An aspartate on an edge of protein surface, with a second aspartate two positions before it in the sequence, gives this site its character: a compact patch of negative charge with lysines close by. The protein is the probable nicotinate-nucleotide adenylyltransferase of Clostridium acetobutylicum, an enzyme of NAD biosynthesis, and the chain shown may be one domain of it. The binder is a nanobody of 116 residues. Everything said here about structure or binding comes from computation; nothing was measured at the bench.

Target sequence: MKKKAIFGGTFNPIHNAHLNIAAKSIEKLQLDELIFVPSGNPPHKSEKGIAPAELRYEMVKEAIKDNCKFRIDDYEIKKKGISYTYETLEHFSRSQKDVDWFFIAGLDSLMDLDKWRNVNTILSLCKFIVFNRSGYNKSQVLEQKEYLEKKYINNIVFLDIKPIDISSTIIRQKIRENEYIGDLVPEKIYDIIKKNKLYV
Starting binder sequence: QVQLVESGGGLVRTGGSLRLSCAASGSIYRIQRMKWYRQAPGLQREWIATIYINGKVLYASSVEGRFTGSRENEETVYLYLNNLEPEDTAVYYCEVSLFGDLKNYWGQGTQVTVSS

The predicted pose of the binder on its target:
């Protein structure tokens, strides 16, 4: 039996907080594998500061190459039209049969989950893993959790992981302001960003 | 506390059939899926089938077409073993995953013996 997680996101760019969440997920869930699934190209990417999907994919690939339990998959990048998480989970579930699936989500995904398509399908195909931050908006998180548990299959599990205060938004802002970001991302990711003049 | 009870094992001749059952008791919650495994003496445990609460069934290639899994209800699944061969001799185990729970629960197994 294999335990595998899907870690979806734009990764614009991938950073050390993403990598920490991925590493802690392997440890706490005893995963055999964690699969990064970068999102495809939104139609407004360049004006919204979103790097081309191929470069985001390359950055994730380079960031994870030294961890034997990390994988990357281009399913959402190569798919026509809008990528819905339930379709991604169905794809992986069909292609890999003896797998218990986990989906790695942040609090913003939890807050928006009722707006996603086919939520009960998602929750039936995987355990929906939410990283909780100690002492942060506990009443809002509890209220949303209770709301979702009344509306959907109850397959949401919270993990307490010590947060690292890094975001893609902060990284993009620092690049526009010509500030050093080398401690926020792996060195090779910084090199890719500079070479391709991303986020300037 | 969840408890799993497998039954239906026994001695059967080559070409015969058996129906295994796995029933969860202490079942206060929704079963996400139930799996069948088997283990022959001296070998590693082999995944056989996964039966989801929505009725979807996945099979290992080694048994596809001969074994059929079905769900009786939320707490009970069957595994129909058809066209049995001596190589199918093993202890058959049921394993369950519950919605909202990271633990997996195992039964004690039921012996299937296929004689020549």
């Amino acid at each position: 039996m294999k335990k595998k997680a899907i870690f979806g996101g734009t990764f614009n760019p991938i950073h050390n907080a993403h990598l920490n969440i991925a590493a802690k997920s392997i440890e706490k869930l005893q995963l055999d594998e964690l699969i990064f699934v970068p999102s495809g190209n939104p139609p407004h990417k360049s004006e919204k500061g979103i790097a081309p999907a191929e470069l985001r994919y390359e950055m994730v690939k380079e960031a994870i190459k030294d961890n034997c339990k990390f994988r990357i998959d281009d399913y959402e990048i190569k798919k026509k039209g809008i990528s819905y998480t339930y379709e991604t989970l169905e794809h992986f579930s069909r292609s890999q049969k003896d797998v218990d699936w986990f989906f790695i989500a942040g609090l913003d995904s939890l807050m928006d989950l009722d707006k996603w398509r086919n939520v009960n399908t998602i929750l039936s195909l995987c355990k929906f893993i939410v990283f909780n931050r100690s002492g942060y908006n506990k009443s809002q998180v509890l209220e949303q959790k209770e709301y979702l548990e009344k509306k959907y299959i109850n397959n949401i599990v919270f993990l307490d992981i010590k947060p690292i205060d890094i975001s893609s938004t902060i990284i993009r802002q620092k690049i526009r302001e010509n500030e050093y970001i080398g401690d926020l991302v792996p060195e090779k990711i910084y090199d890719i960003i500079k070479k391709n003049k991303l986020y300037v | 506390q969840v408890q799993l009870v497998e039954s239906g094992g026994g001695l059967v001749r080559t070409g015969g059939s058996l129906r295994l059952s796995c029933a969860a008791s202490g079942s206060i919650y929704r079963i996400q899926r139930m799996k069948w495994y088997r283990q022959a003496p001296g070998l590693q445990r082999e995944w056989i089938a996964t039966i989801y609460i929505n009725g979807k069934v996945l099979y290992a290639s080694s048994v596809e077409g001969r074994f059929t899994g079905s769900r009786e209800n939320e707490e009970t699944v069957y595994l129909y073993l058809n066209n049995l061969e001596p190589e199918d001799t093993a202890v058959y185990y049921c394993e369950v995953s519950l919605f909202g729970d990271l633990k997996n629960y195992w039964g004690q197994g039921t012996q299937v013996t296929v004689s020549s």

Both chains are numbered sequentially from their first residue, so the binder's numbers do not follow an antibody scheme. The aspartates are the target's D100, in a strand, and D98, in the loop before it. In the starting model, the binder's R33 and K35, both in CDR1, form salt bridges with D100, and K35 also reaches D98. CDR3 runs past the target's K127, I153 and N155, and its L102 packs on the target's L29 and V157. The starting design is the first incumbent, and each substitution is tried on whichever design is the incumbent at that step.

What does R33M do, when it replaces a charged CDR1 side chain with a neutral one of similar length? It is inferior by the score, and the incumbent stays. R33 forms a salt bridge with the target's D100. The model does not place M33 reliably, so no new contact can be read. A likely reason is charge: methionine cannot pair with an aspartate.

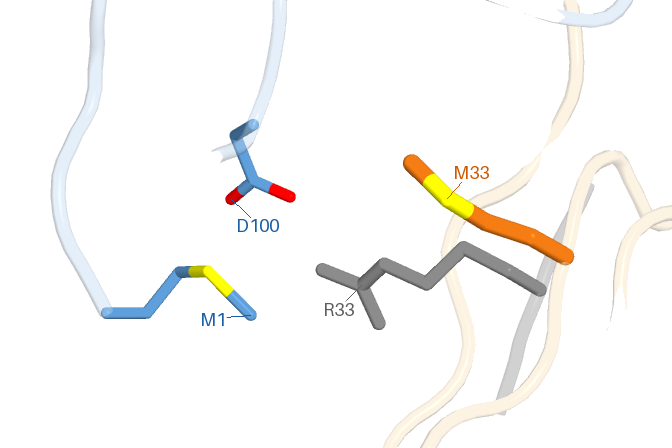
Close-up of R33M, with the old side chain gray, the new one orange, and the target's M1 and D100 blue. Only one of the repeated predictions is pictured each time, with dashes for its possible hydrogen bonds; the text counts only contacts that most of the models share.

In CDR2, how does N54H compare, an imidazole ring in place of a small amide? The substitution is predicted to be tolerated, scoring about level, and the incumbent is kept. N54 has no steady contact with the target, whereas H54 packs on the target's I153. In the same model the binder's K56 comes close to the target's R94, positive beside positive. That repulsion may offset whatever the new packing offers.

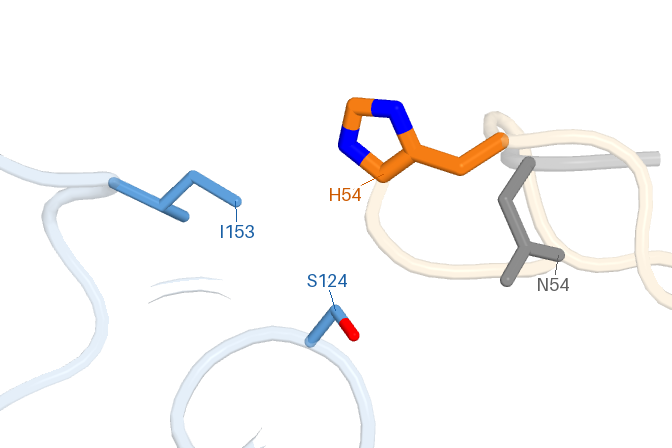
Close-up of N54H, with the target's S124 and I153 drawn.

Next to R33 in space of function, if not in sequence, is K35; what follows from K35L? Predicted affinity is lower, and the incumbent is unchanged. K35 forms salt bridges with both D98 and D100 of the target. L35 has no dependable modelled position, so its own contacts are unknown. Leucine carries no charge, which probably leaves the two aspartates less well answered.

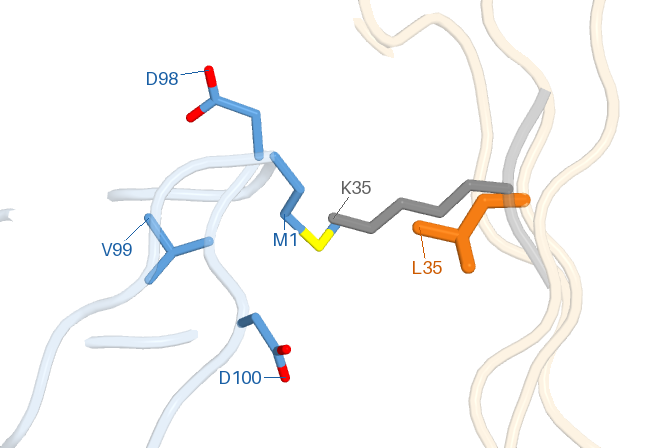
Close-up of K35L, with the target's M1, D98, V99 and D100 drawn.

What becomes of the design with Y29R, a positive side chain in place of an aromatic one near the start of CDR1? This substitution scores far above the incumbent and is carried forward. The contacts do not explain so large a gain. Y29 has no steady contact, R29 only grazes the target's N154, and the binder's F99 even loses its packing on S124. The added positive charge may help at longer range, but the model does not show how.

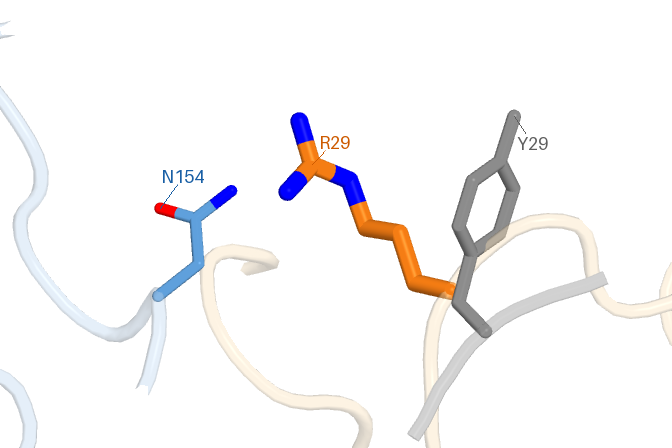
Close-up of Y29R, with the target's N154 drawn.

With R29 now in the incumbent, what does L102W do in CDR3, where a much larger aromatic side chain replaces leucine? It is strongly disfavored by the calculation, and the incumbent stays. The binder's L102 packs on the target's L29, F102 and V157. W102 keeps L29 and V157 but loses F102, and elsewhere the binder's Q32 loses its hydrogen bond to the backbone of S124. Tryptophan's bulk is probably too much for a place that leucine fills.

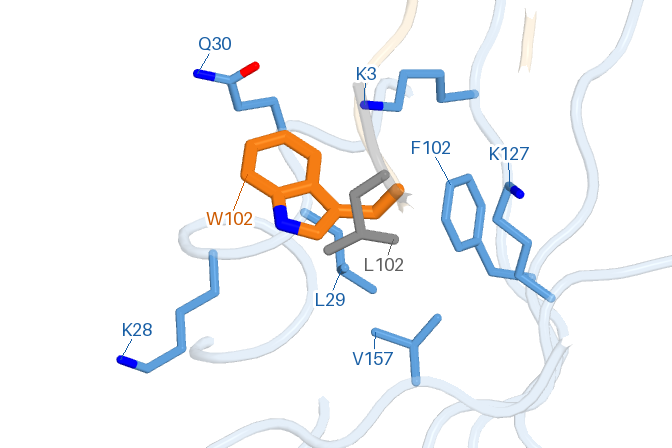
Close-up of L102W, with the target's K3, K28, L29, Q30, F102, K127 and V157 drawn.

Does N104W, also in CDR3, change the picture by putting a large aromatic where a small polar residue stands? Yes: it is inferior by the score and is not kept. N104 makes only slight contact with the target's M1, K3 and D100. W104 packs on K3 and F102, and the binder's K35 now packs on M1. More contact, then, does not bring higher predicted affinity here. One possible cost is a bulky, mostly nonpolar side chain in charged surroundings.

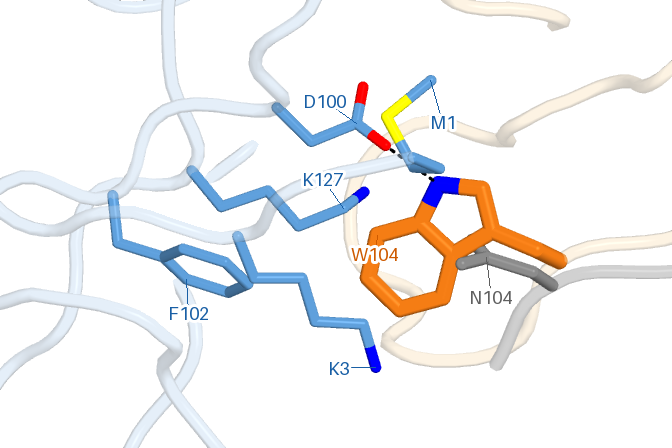
Close-up of N104W, with the target's M1, K3, D100, F102 and K127 drawn.

R29K returns to CDR1 and exchanges one positive side chain for another; how do the two compare? They score about the same, so the incumbent keeps R29. The arginine's light touch on the target's N154 disappears, and K29 has no steady contact at all. Since both residues are positive, charge may matter more at this position than any particular contact.

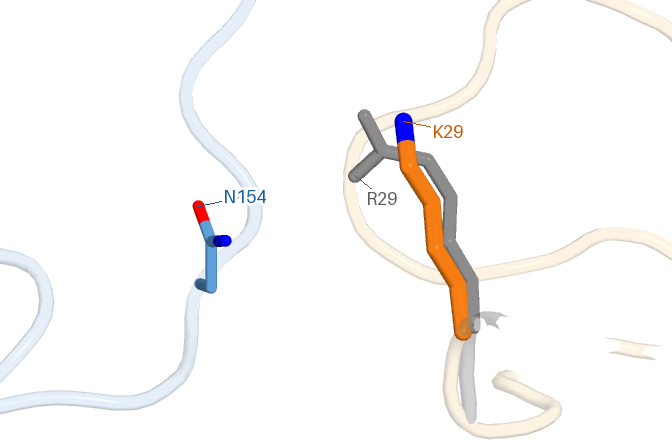
Close-up of R29K, with the target's N154 drawn.

In CDR3, what is the effect of S97P, which swaps a small hydroxyl side chain for a rigid ring? It is predicted to be severely damaging, and the incumbent remains. S97 hydrogen-bonds to the target's K127. P97 is not confidently placed, so its contacts cannot be described. Proline has no hydroxyl and stiffens the chain, and either property could be at fault.

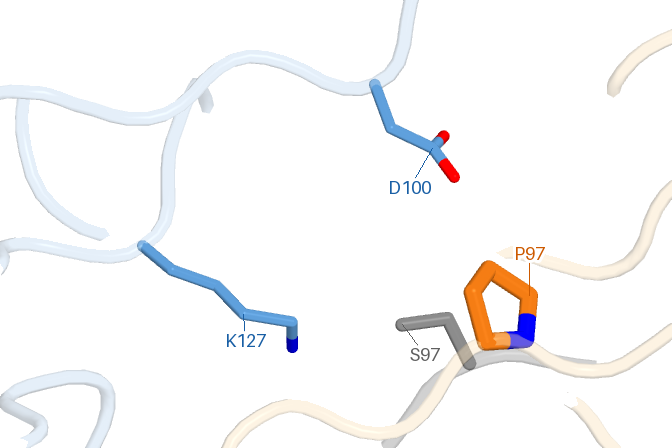
Close-up of S97P, the variant laid onto the earlier design's pose, with the target's D100 and K127 drawn.

One position along, L98E puts a negative charge near the target's K127; where does that leave the score? Far below the incumbent, which stays in place. L98 makes a hydrogen bond to K127 through its own backbone, not its side chain. The model gives no trustworthy position for E98. Opposite charges might have been expected to suit each other, yet the calculation finds no benefit, and the contacts do not say why.

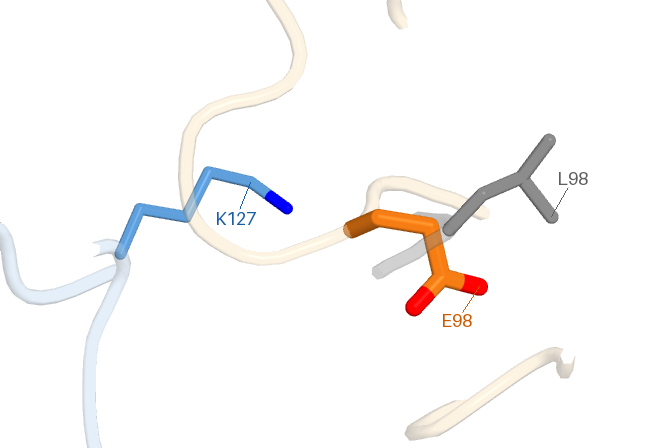
Close-up of L98E, the variant laid onto the earlier design's pose, with the target's K127 drawn.

How does K56L fare in CDR2, with an aliphatic side chain in place of a charged one? It is superior by the score and becomes the incumbent, joining R29. K56 makes slight contact with the target's S93; L56 lightly meets R94 and L125 instead. Elsewhere, the binder's N54 and F99 now pack on S124, and N104 hydrogen-bonds to D100. Removing a positive charge from the neighborhood of R94 is a plausible source of the gain.

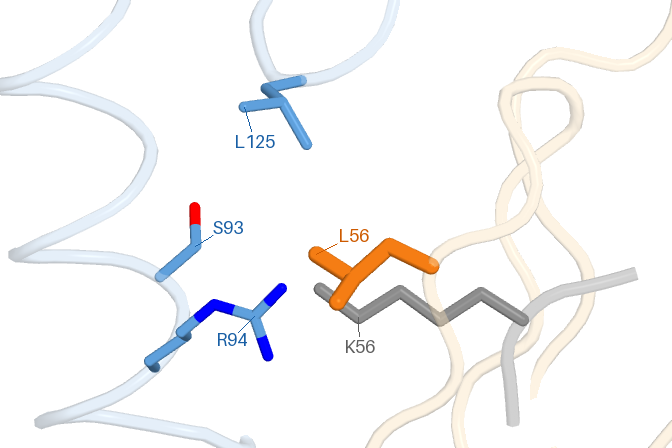
Close-up of K56L, with the target's S93, R94 and L125 drawn.

K35 has been tried as leucine; what if K35N keeps the residue polar but shorter and uncharged? Predicted affinity is much lower, and the incumbent holds. The salt bridges with the target's D98 and D100 are gone, and N35 only brushes M1. The binder's W47 gains packing on M1, while its Y37 loses a hydrogen bond to D98. Polarity without a positive charge appears not to be enough opposite two aspartates.

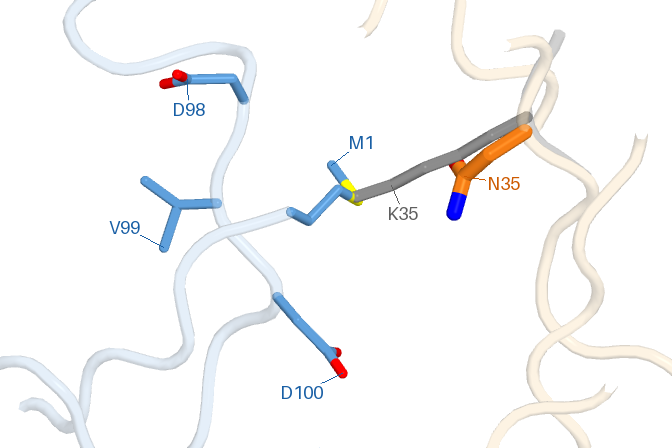
Close-up of K35N, with the target's M1, D98, V99 and D100 drawn.

At the CDR3 position that faces the target's I153, what does F99L do, trading an aromatic ring for a smaller aliphatic chain? It is strongly favored by the calculation and is carried forward, so the incumbent now holds R29, L56 and L99. F99 packs on S124, I153 and N155; L99 keeps the last two. The binder's I53 takes up packing on S124, and its Y37 packs on D98. The smaller side chain may let its neighbors settle closer to the target.

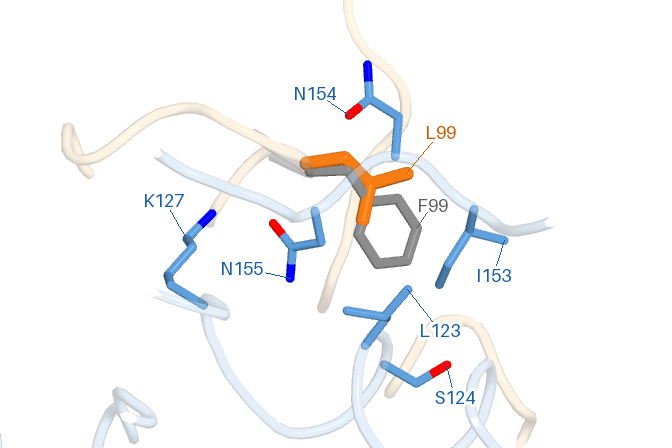
Close-up of F99L, with the target's L123, S124, K127, I153, N154 and N155 drawn.

And L99H, a polar ring at that same position? It scores far below the incumbent, which is retained. H99 packs on the target's I153 and N155 and adds N154, so its own contacts grow. But the binder's Y37 loses its packing on D98, and I53 loses its packing on S124. Histidine is more polar than leucine, which probably makes it a poorer partner for I153.

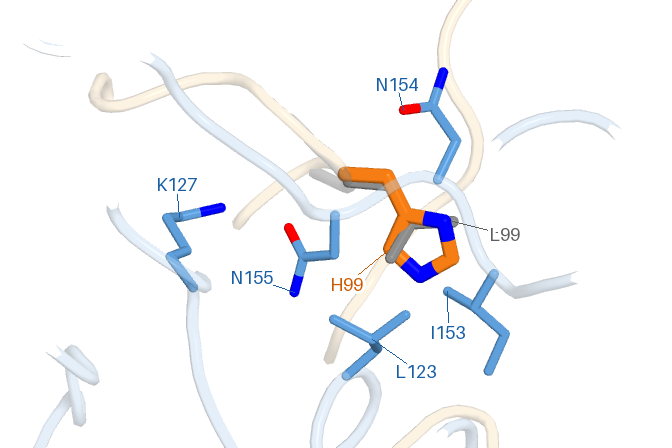
Close-up of L99H, with the target's L123, K127, I153, N154 and N155 drawn.

What is the result of D101I, which removes a negative charge from CDR3 and puts a branched aliphatic side chain there? The substitution is predicted to be neutral, and the incumbent stays. D101 makes a hydrogen bond to the target's K127 from its backbone, and I101 makes the same one. Because the side chain is not what forms this bond, its identity may matter little.

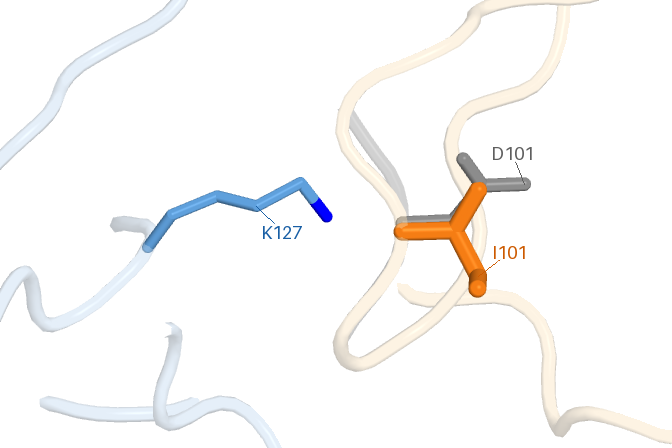
Close-up of D101I, with the target's K127 drawn.

In CDR2, can I53M, one nonpolar side chain for another, shift the balance? The two designs score about evenly, and the incumbent is kept. I53 packs on the target's S124; M53 does so too and adds I153, while the binder's L58 gains packing on R94. These extra contacts bring no clear predicted gain, perhaps because the nonpolar character was already there.

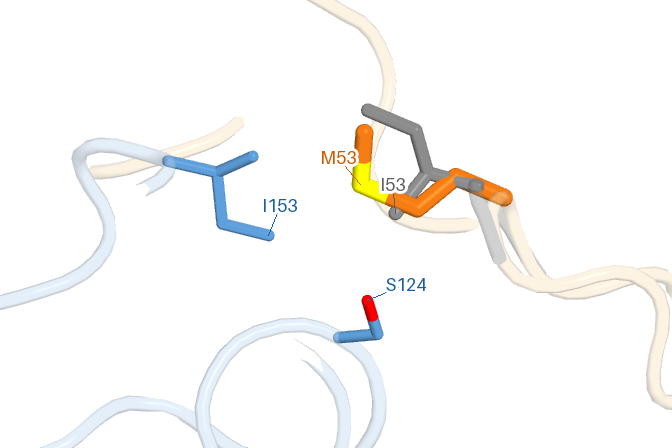
Close-up of I53M, with the target's S124 and I153 drawn.

If isoleucine is one test of position 101, D101S is another, with a small polar side chain; how does it score? It is level with the incumbent, which again stays. S101 keeps the backbone hydrogen bond to the target's K127, just as D101 does. A charged, a nonpolar and a small polar residue are thus all tolerated, in keeping with a contact made by the backbone.

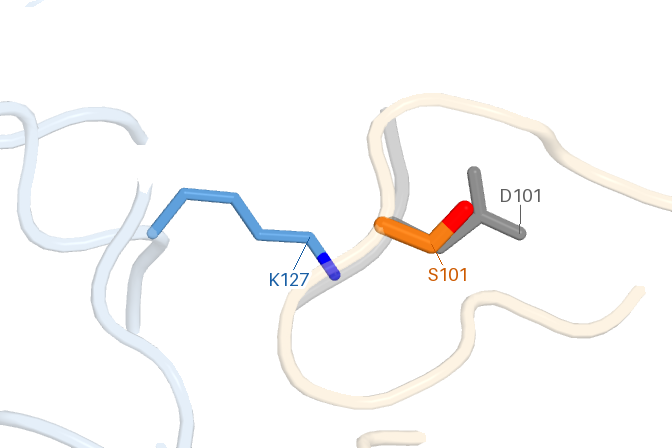
Close-up of D101S, with the target's K127 drawn.

K35L was first tried on the starting design; does it behave differently now that R29, L56 and L99 are in place? It is again disfavored, and the incumbent stands. This time L35 is modelled packing on the target's M1, but the salt bridges with D98 and D100 are lost. The binder's R33 gains packing on D100, and its E95 no longer sits close to that like-charged residue. Those changes apparently do not make up for the missing positive charge.

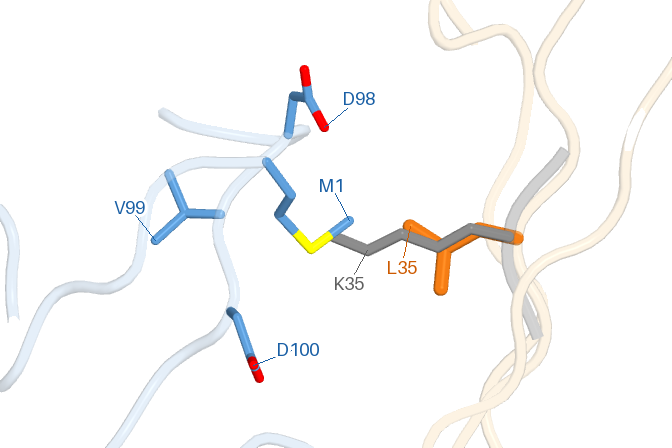
Close-up of K35L on the later design, with the target's M1, D98, V99 and D100 drawn.

The best design overall is therefore the starting nanobody with Y29R/K56L/F99L, and it scores far above the start.

Final binder sequence: QVQLVESGGGLVRTGGSLRLSCAASGSIRRIQRMKWYRQAPGLQREWIATIYINGLVLYASSVEGRFTGSRENEETVYLYLNNLEPEDTAVYYCEVSLLGDLKNYWGQGTQVTVSS

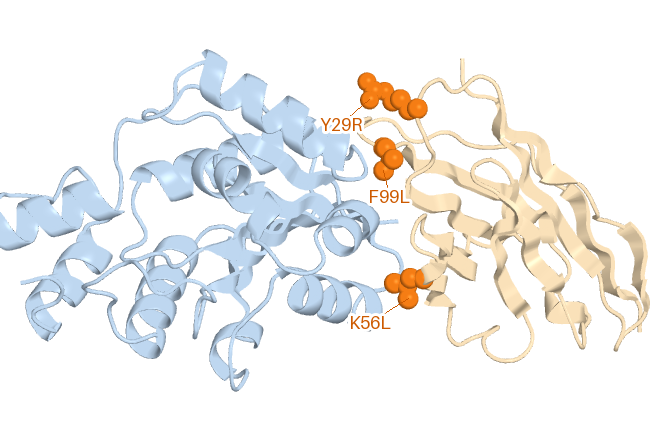
The whole final complex, with the target pale blue, the binder pale orange, and the side chains that differ from the start shown as orange spheres.

What does this target want from a binder? First, the predictions favor positive charge opposite D98 and D100. Lysine at position 35 outscores leucine in two different designs and outscores asparagine by a wide margin, and arginine at 33 outscores methionine. Position 29 also favors a positive side chain, arginine or lysine, though the contacts leave the reason open. Charge has to be placed with care: near the target's R94, position 56 does better with leucine than with lysine.

Second, the CDR3 positions facing nonpolar target residues favor leucine. At 99, beside I153, it outscores both phenylalanine and histidine; at 102, beside L29 and V157, it far outscores tryptophan. Position 53 accepts isoleucine or methionine, and position 54 accepts asparagine or histidine.

Third, the stretch of CDR3 along K127 is worth leaving alone at 97 and 98, where proline and glutamate respectively are predicted to be very damaging. Position 101 is freer, since its contact comes from the backbone. At 104, asparagine is favored over tryptophan.

The things to avoid, then, are neutral residues opposite the aspartates, positive charge beside R94, and bulky aromatics at 102 and 104. Added contacts are a poor guide by themselves, because several substitutions here gain them without gaining in score. Other contacting residues, such as Q32 and W47, were never varied, so their importance remains untested.